# An antibody interface with the HTH LytTR-type domain of a Spirosoma protein

A surface that sets exposed tyrosines beside lysines and arginines poses two chemical problems at once. The rings need close nonpolar company, while the charges are costly to bury without polar partners. The target here, an HTH LytTR-type domain-containing protein from Spirosoma (possibly one domain of it), presents such a site to an antibody Fv.

Target sequence: MNKQTHQTDQTIKIPGIVKPISIGLITHCKGYGNYTLIYRLGEKYPIVSSWTLKLFEKQLPSFLRANKSTLINHRHIMSIERLDGRSLEFMLANDGPVMVARRRVQGIRAKLAQLQNQQESAASFARLA

Starting Fv: VH: EVQLVQSGAEVKKPGESLKISCKGSGYTFEIGAIGWVRQMPGKGLEWMGLIILIVLFTEYSPSFQGQVTISADKSITTAYLQWSSLKASDTAMYYCARWDDVDEHGYHSWGQGTLVTVSS VL: DIVMTQTPLSSPVTLGQPASISCRSSQSLDYDDDDYRLSWLQQRPGQPPRLLIYEASNRDSGVPDRFSGSGAGTDFTLKISRVEAEDVGVYYCMQLTQTPKTFGGGTKVEIK

Predicted structure:
């Protein structure tokens, strides 16, 4: 068994939601007060959960907490923009730009590097031609 | 310039139905939530519930569950608070307020209020 | 439900003097590292509530700097450094940590 489990094979169970949700299909989560909206690739509407965004961050350790209201699946980042050297902005496939809070920028960069290394380790076995 | 404009004052008798409105402007209405707050005469503020507008998801305070209905019509950027059968104890000022999902400022914008008077 | 307890219930203050309002929650309002889901609202006579302070200590846009919020955990304070005539009204704390969202009982600020 591969040391790294494929992200698209994993699911998360959320109270009040009958079927487990595929983690790989989750693009991002948005906080609305004490609720969380879970956006998925190919779905028109988000799922609403009574779990807080902080709880989702704990349950989804590979996701990036960009700011107080947004948790992003790094696998769905289309591009990364630097606006003025101290700021970072993520572009997502199915939503507008997400500004990274200034105090989170350094941690986000470190986590992205770590996640890229983990992906490269998993992919090195497959070797592209 | 976010604005929430509520419908006008209402004078009703017990047993009558009522639907009051809260019209938003100056922002993308589907982004965020609208909450409803009651203030009985001479009393403090009570949270009644909210509607998360992107999917019209509602949640109520237990004290108001089954007492009122919260709804919205996105096409006219309007949220509603509705009673099927008013009671004298429903006499109060009712406010709508907007929660912005971007800055998490809480209820940043408030409507002017709708006075509902229910008397025999 | 999170119970919010405000003191004092009434705060008569000489014009230009400070006012201090306390809010205590029955549970911690910790949401994030340095963020507490605690807001302060002002309600002037005959007007709707107005947001003053969010996340315990951040002033909302257009709020004068004589208003400041502080606190952590279960104990929070709103201070008005120099009360002006326009500050007359009722002040509420509000927790946004869990449903139902709850308010303190209010503190009436008035000029002596």
């Amino acid at each position: 068994m591969n040391k790294q489990t494929h992200q698209t094979d994993q699911t998360i169970k959320i109270p009040g939601i009958v079927k487990p949700i595929s983690i790989g299909l989750i693009t991002h989560c948005k906080g609305y007060g004490n609720y969380t909206l879970i956006y998925r690739l190919g779905e028109k509407y988000p799922i609403v959960s009574s779990w807080t965004l902080k709880l989702f961050e704990k349950q989804l350790p590979s996701f990036l907490r960009a700011n107080k209201s947004t948790l992003i699946n790094h696998r769905h980042i289309m591009s990364i923009e630097r606006l003025d050297g101290r700021s970072l902005e993520f572009m997502l496939a199915n939503d507008g730009p997400v500004m990274v809070a200034r105090r989170r920028v350094q941690g986000i960069r470190a986590k992205l590097a770590q996640l890229q290394n983990q992906q490269e380790s998993a992919a090195s076995f497959a070797r592209l031609a | 310039e976010v604005q929430l404009v509520q419908s006008g004052a209402e004078v009703k008798k017990p047993g009558e139905s009522l639907k009051i409105s809260c019209k938003g402007s100056g922002y993308t209405f589907e982004i965020g939530a609208i909450g409803w707050v009651r203030q009985m005469p001479g009393k403090g503020l009570e949270w009644m519930g909210l509607i998360i507008l992107i999917v019209l998801f509602t949640e109520y305070s237990p004290s108001f569950q089954g007492q009122v209905t919260i709804s919205a019509d996105k096409s006219i950027t309007t949220a509603y608070l509705q009673w099927s059968s008013l009671k004298a104890s429903d006499t109060a000022m009712y406010y709508c307020a907007r929660w912005d999902d971007v800055d998490e400022h809480g209820y940043h914008s408030w409507g002017q209020g709708t006075l509902v008077t229910v008397s025999s | 439900d999170i119970v919010m307890t405000q003191t004092p219930l009434s705060s008569p203050v000489t014009l230009g003097q400070p006012a201090s309002i306390s809010c205590r929650s029955s549970q911690s309002l910790d949401y994030d590292d340095d963020d507490y889901r605690l807001s302060w609202l002002q309600q002037r006579p005959g007007q709707p509530p107005r947001l003053l302070i969010y996340e315990a200590s951040n002033r909302d846009s257009g709020v004068p700097d004589r208003f400041s919020g502080s606190g952590a955990g279960t104990d929070f304070t709103l201070k008005i450094s120099r009360v002006e005539a326009e500050d007359v009204g009722v002040y509420y704390c509000m927790q946004l940590t869990q449903t139902p969202k709850t308010f303190g009982g209010g503190t009436k600020v008035e000029i002596k």

All structures and binding outcomes here are computational estimates, and none has been measured. HC and LC mark the binder's heavy and light chains, numbered sequentially along each chain rather than by an antibody convention.

In the starting model, CDR-H2 lies against target Tyr35 and its nonpolar neighbours, CDR-H3 meets target Tyr32 and Gly33, and LC carboxylates pair with target Arg65, Lys68 and Arg104. Each step is made on the best design so far and compared with it.

## Polar contacts and the rim

HC E59Y + HC E104D is predicted to weaken binding. HC Glu59 rests against target Tyr35 and hydrogen-bonds to it, while HC Glu104 lies along target Lys68 and Ser69, bonding to the latter's backbone. A bulky ring and a shorter acid may both miss these partners, but the variant cannot be placed reliably, so its contacts are unknown.

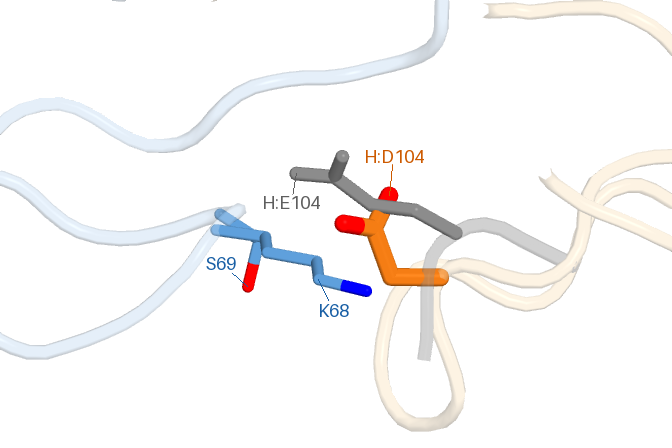
HC E104D near target Lys68 and Ser69, with the variant laid onto the earlier pose, the old side chain gray, the new one orange and target residues blue. These views use one predicted model apiece and draw its polar contacts as dashes; some don't hold up in repeat predictions, and the text doesn't count them.

HC A33Y + LC E55Y leaves predicted binding about the same. HC Tyr33 only grazes target Tyr32 and Gly33, adding little over alanine. LC Tyr55 still touches target Lys68 but gives up the glutamate's salt bridge. New hydrogen bonds from the CDR-L3 backbone to target Asn34 may offset that loss. Neither swap is kept.

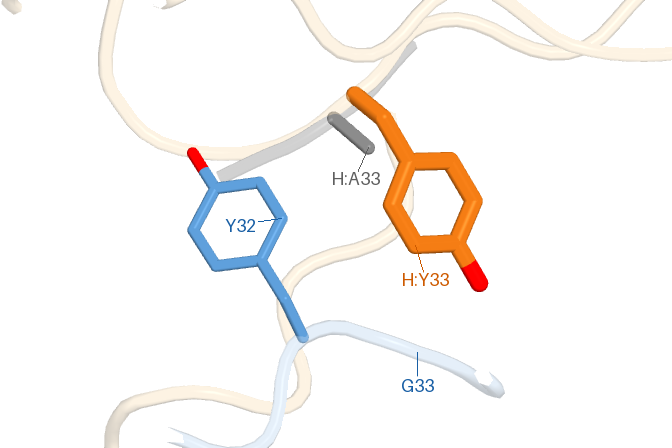
HC A33Y beside target Tyr32 and Gly33.

LC Y31F + LC T99F is predicted to be harmless, without being helpful. Both original residues only skim the target. LC Phe31 now leans on target Lys68, and LC Phe99 covers target Asn34 and Tyr35, with a backbone hydrogen bond to Asn34. The contacts do not explain why this brings no gain, and the starting design stays.

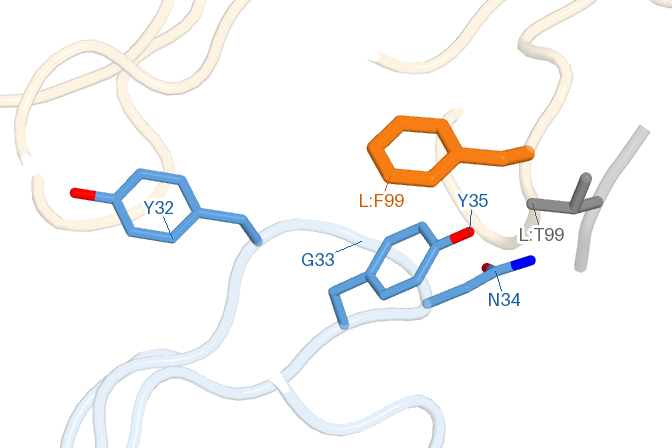
LC T99F with target Tyr32, Gly33, Asn34 and Tyr35.

The calculation is likewise indifferent to HC E30S + HC L50M, which is not retained. Serine loses the glutamate's faint contact with target Tyr32, and methionine, like leucine, only brushes target Tyr35, now along with Tyr32. Both positions appear peripheral in this pose.

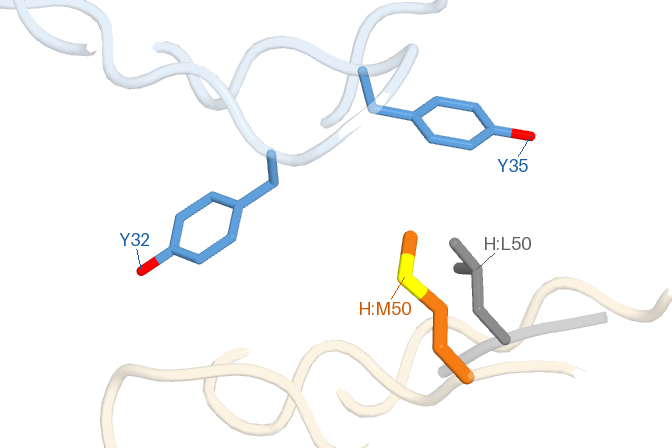
HC L50M near target Tyr32 and Tyr35.

## Around the tyrosines and basic residues

HC W99Y + LC D32K is disfavored by the calculation. HC Trp99 covers target Tyr32 and Gly33, and LC Asp32 forms salt bridges with target Arg65 and Arg104. The variant has no dependable modelled position. Repulsion between the new lysine and those arginines is a plausible cause, though it cannot be separated from the change of ring.

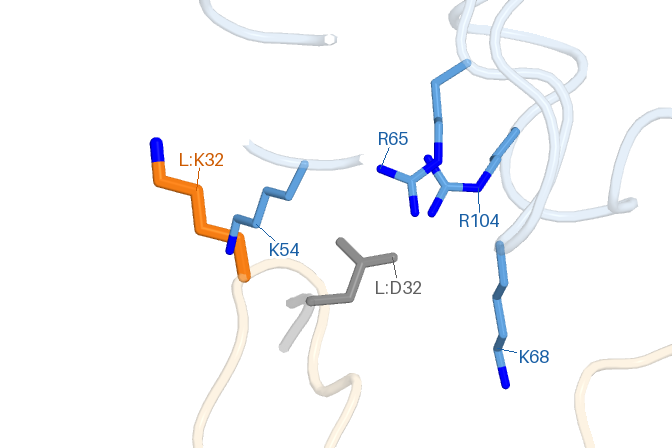
LC D32K, laid onto the earlier pose, with target Lys54, Arg65, Lys68 and Arg104.

With HC I52P + LC E55S, the Fv is predicted to bind far more weakly. HC Ile52 sits among target Tyr32, Tyr35 and Leu37, and LC Glu55 pairs with target Lys68. Proline could distort CDR-H2, and serine cannot supply the charge, but the complex is too uncertain to show new contacts.

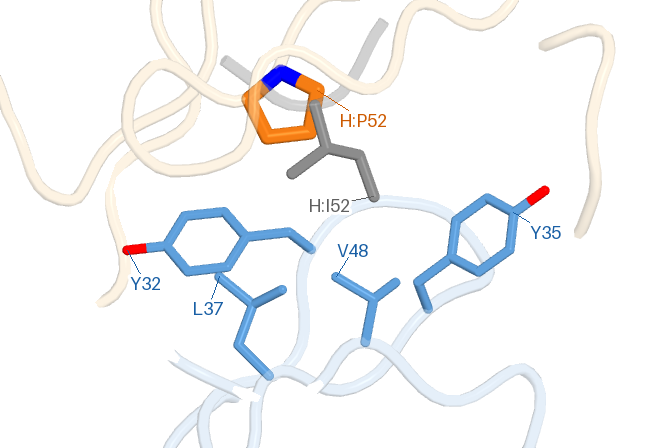
HC I52P with target Tyr32, Tyr35, Leu37 and Val48.

HC A33G + LC D60A is expected to make little difference. Glycine removes a glancing contact with target Tyr32, and LC position 60 has no lasting contact as either residue. Some contacts elsewhere also lapse, including the hydrogen bond from HC Asp101 to target Tyr32. The starting design remains the best so far.

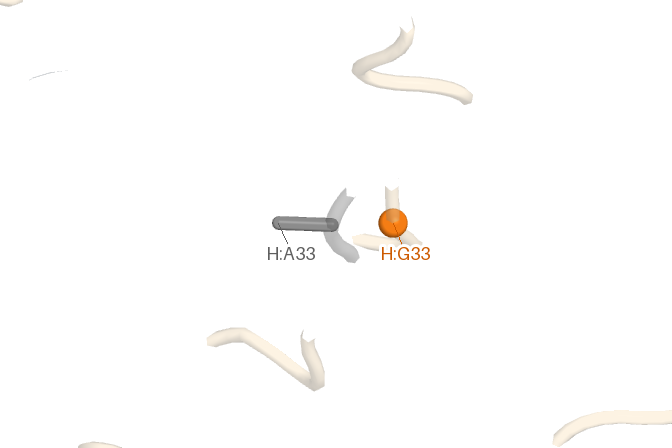
HC A33G, with no target residue close enough to be drawn.

## The heavy-chain loops at target Tyr32 and Gly33

HC G32Y + LC T97A is predicted to strengthen binding and becomes the best design so far. The backbone of HC Gly32 hydrogen-bonds to target Tyr32, whereas the new tyrosine hardly meets that residue. Instead, HC Ala33 settles against target Tyr32, and the backbones of HC Ala33 and HC Trp99 both bond to it. LC position 97 stays at the fringe of target Asn34. The benefit may therefore come from reseating the loops, although neither swap can be credited alone.

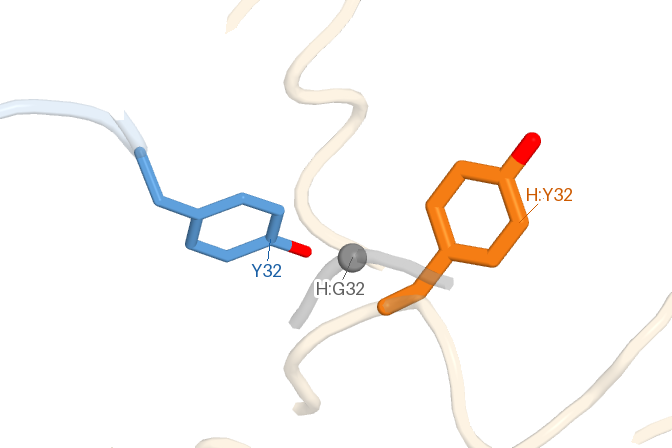
HC G32Y beside target Tyr32.

HC W99F + HC D101G is strongly favored by the calculation, and both swaps are carried forward. HC Phe99 preserves the tryptophan's contacts with target Tyr32, Gly33 and Tyr35 using a smaller ring. Where HC Asp101 rests on target Tyr32, glycine makes a backbone-to-backbone hydrogen bond with target Gly33. LC Arg37 also gains contact with target Asn34, and LC Lys101 bonds to target Tyr35. Less bulk, and no carboxylate to strip of water, probably allow a closer approach, but the gain belongs to the pair.

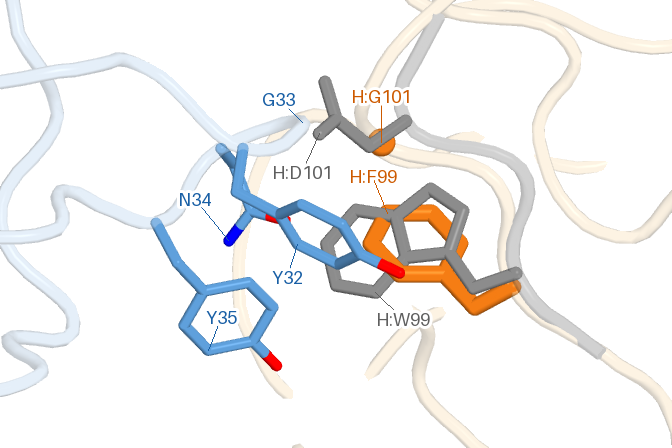
HC W99F + HC D101G with target Tyr32, Gly33, Asn34 and Tyr35, the old binder laid onto the new pose.

On this new background, HC V55Y + HC F99Y is expected to hurt. HC Tyr55 extends the valine's contacts with target Tyr45 and Val48 to Leu37 and Pro46, and HC Tyr99 keeps the phenylalanine's partners. However, HC Ile52 loses target Tyr35 and HC Ile54 loses target Pro46. The larger residue may displace its neighbours, or the added hydroxyl at HC position 99 may be poorly accommodated.

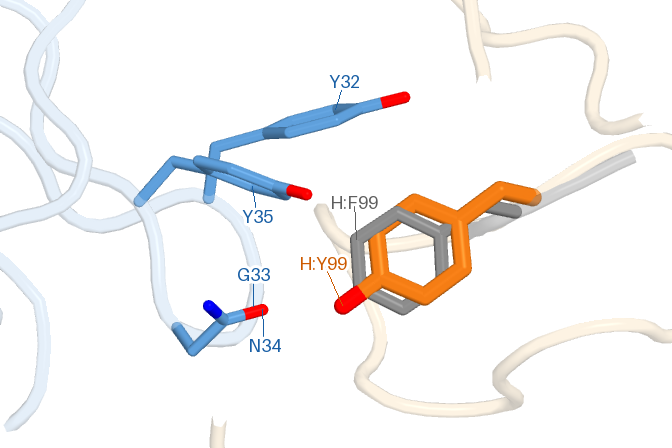
HC F99Y with target Tyr32, Gly33, Asn34 and Tyr35.

## The nonpolar patch and the adjoining loop

HC I54M + LC L96D is predicted to be harmful. Methionine retains the isoleucine's contacts with target Tyr45 and Pro46, and aspartate, like leucine, scarcely reaches target Asn34. The losses lie elsewhere, including HC Phe99 on target Tyr35 and LC Arg37 on target Asn34. A more flexible side chain or a poorly paired charge could be unsettling the fit.

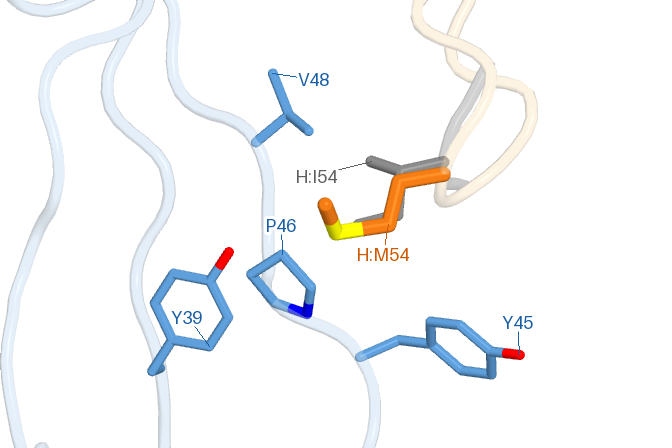
HC I54M with target Tyr39, Tyr45, Pro46 and Val48.

HC G101L + LC A97S is predicted to weaken binding greatly. Leucine reaches target Tyr32 and Leu37 but forfeits the glycine's backbone bond to target Gly33, and LC Asp32 loses a salt bridge with target Arg103. LC position 97 remains marginal to target Asn34. Although the serine may contribute, the likelier reading is that close backbone approach is worth more here than added nonpolar contact.

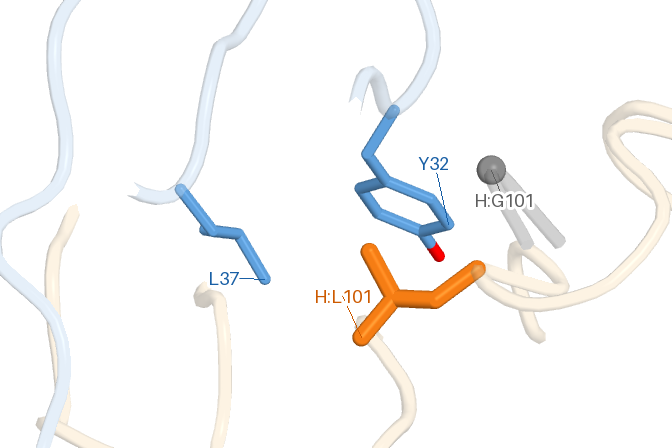
HC G101L with target Tyr32 and Leu37, the old binder laid onto the new pose.

The calculation strongly disfavors HC I54W + HC V55L. Tryptophan keeps target Pro46 but exchanges target Tyr45 for Leu37, while leucine adds target Pro46 to the valine's partners. Meanwhile HC Ile52 leaves target Tyr35, and HC Phe99 loses its backbone bond to target Tyr32. Extra bulk in CDR-H2 seems to disturb the seating of the central contacts.

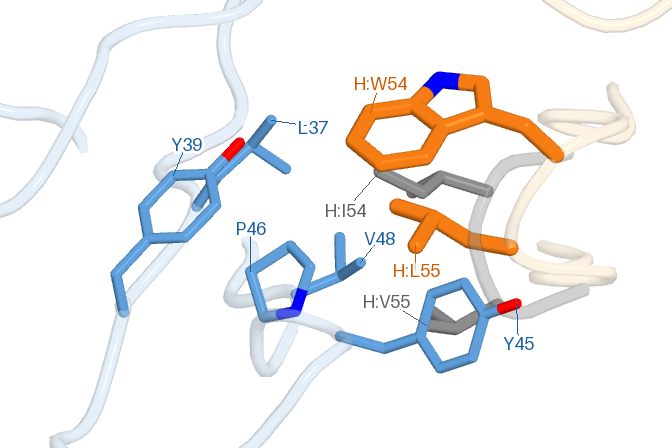
HC I54W + HC V55L with target Leu37, Tyr39, Tyr45, Pro46 and Val48.

HC F57N + LC E55V is expected to hurt severely. HC Phe57 spans target Tyr35 and Val48, whereas the small, polar asparagine only grazes Val48. LC Val55 loses the salt bridge to target Lys68 and finds no other steady partner. This step removes nonpolar cover and a charge pair together, so their shares are unknown. The neutral result with LC E55Y suggests that the bridge can sometimes be spared.

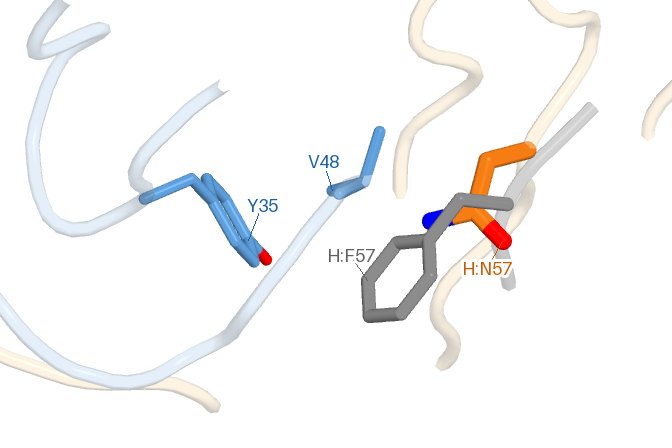
HC F57N with target Tyr35 and Val48.

## CDR-L1 and CDR-H1

The variant with HC Y32M + LC D32Q is predicted to bind more weakly. LC Asp32 pairs with target Arg65, Arg103 and Arg104 and touches Lys68, while neutral glutamine offers only a hydrogen bond to Arg65. Lost charge complementarity is the probable cause. HC Met32 meets target Tyr32 as lightly as the tyrosine does, but neighbouring HC Ala33 loses its backbone bond there, so this swap may also matter.

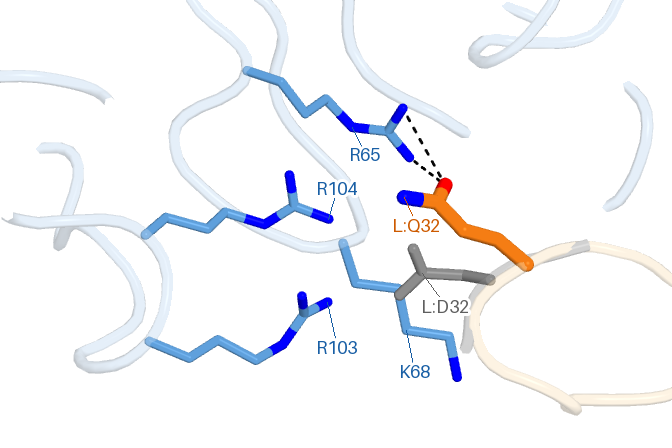
LC D32Q with target Arg65, Lys68, Arg103 and Arg104.

HC I31V + LC R37V is predicted to be very harmful. HC position 31 has only slight contact with target Tyr32 either way. LC Arg37, by contrast, lies across target Gly33 and Asn34 and bonds to the Gly33 backbone, and the short valine does none of this. The bond from HC Gly101 to target Gly33 disappears too, suggesting that the arginine helps hold this target loop against CDR-H3.

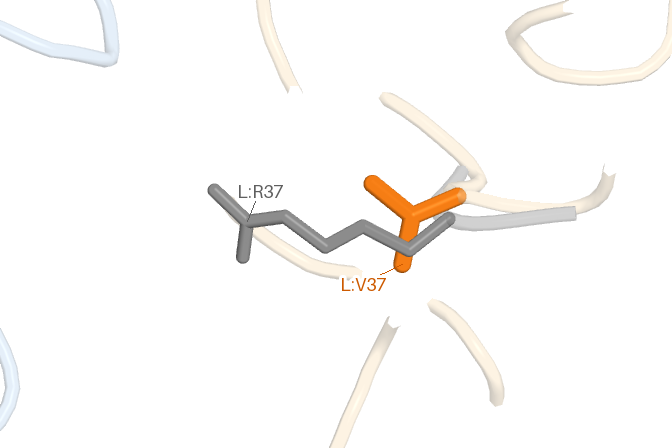
LC R37V, the old binder laid onto the new pose, with no target residue close enough to be drawn.

## The interface as a whole

The best design overall carries HC G32Y + HC W99F + HC D101G + LC T97A. It is predicted to bind far more tightly than the starting Fv, with moderate confidence in the modelled interface.

Final Fv: VH: EVQLVQSGAEVKKPGESLKISCKGSGYTFEIYAIGWVRQMPGKGLEWMGLIILIVLFTEYSPSFQGQVTISADKSITTAYLQWSSLKASDTAMYYCARFDGVDEHGYHSWGQGTLVTVSS VL: DIVMTQTPLSSPVTLGQPASISCRSSQSLDYDDDDYRLSWLQQRPGQPPRLLIYEASNRDSGVPDRFSGSGAGTDFTLKISRVEAEDVGVYYCMQLAQTPKTFGGGTKVEIK

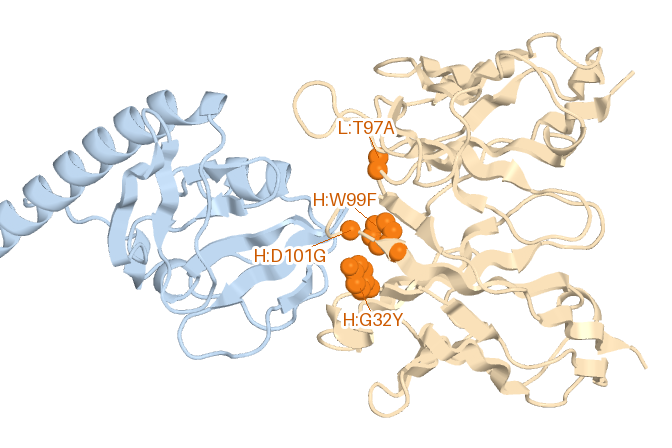
The whole final complex, with the target pale blue, the binder pale orange and side chains that differ from the start as orange spheres.

The predictions favor a close fit around target Tyr32, Gly33 and Asn34: a compact aromatic ring at HC Phe99, no side chain at HC Gly101, and a long hydrogen-bond donor at LC Arg37. HC Tyr32 and LC Ala97 are favored together, apparently through an indirect effect. Across target Tyr35, Tyr45, Pro46 and Val48, the preferred cover comes from the branched aliphatic residues HC Ile52, Ile54 and Val55 and the ring of HC Phe57, with HC Glu59 bonding to target Tyr35. The basic patch is best met by carboxylates, chiefly LC Asp32 among the target arginines, supported by LC Asp33 at target Arg103 and by LC Asp35 and Glu55 at target Lys68.

Because every step changes a pair of residues, these single-position preferences remain inferences. Within that limit, the predictions argue against bulk at HC positions 54, 55 and 101, proline at HC 52, tyrosine at HC 99, a small polar residue at HC 57, shortening LC Arg37, and neutralizing or reversing LC Asp32. They favor close backbone contact and matched charges over simply touching more of the target.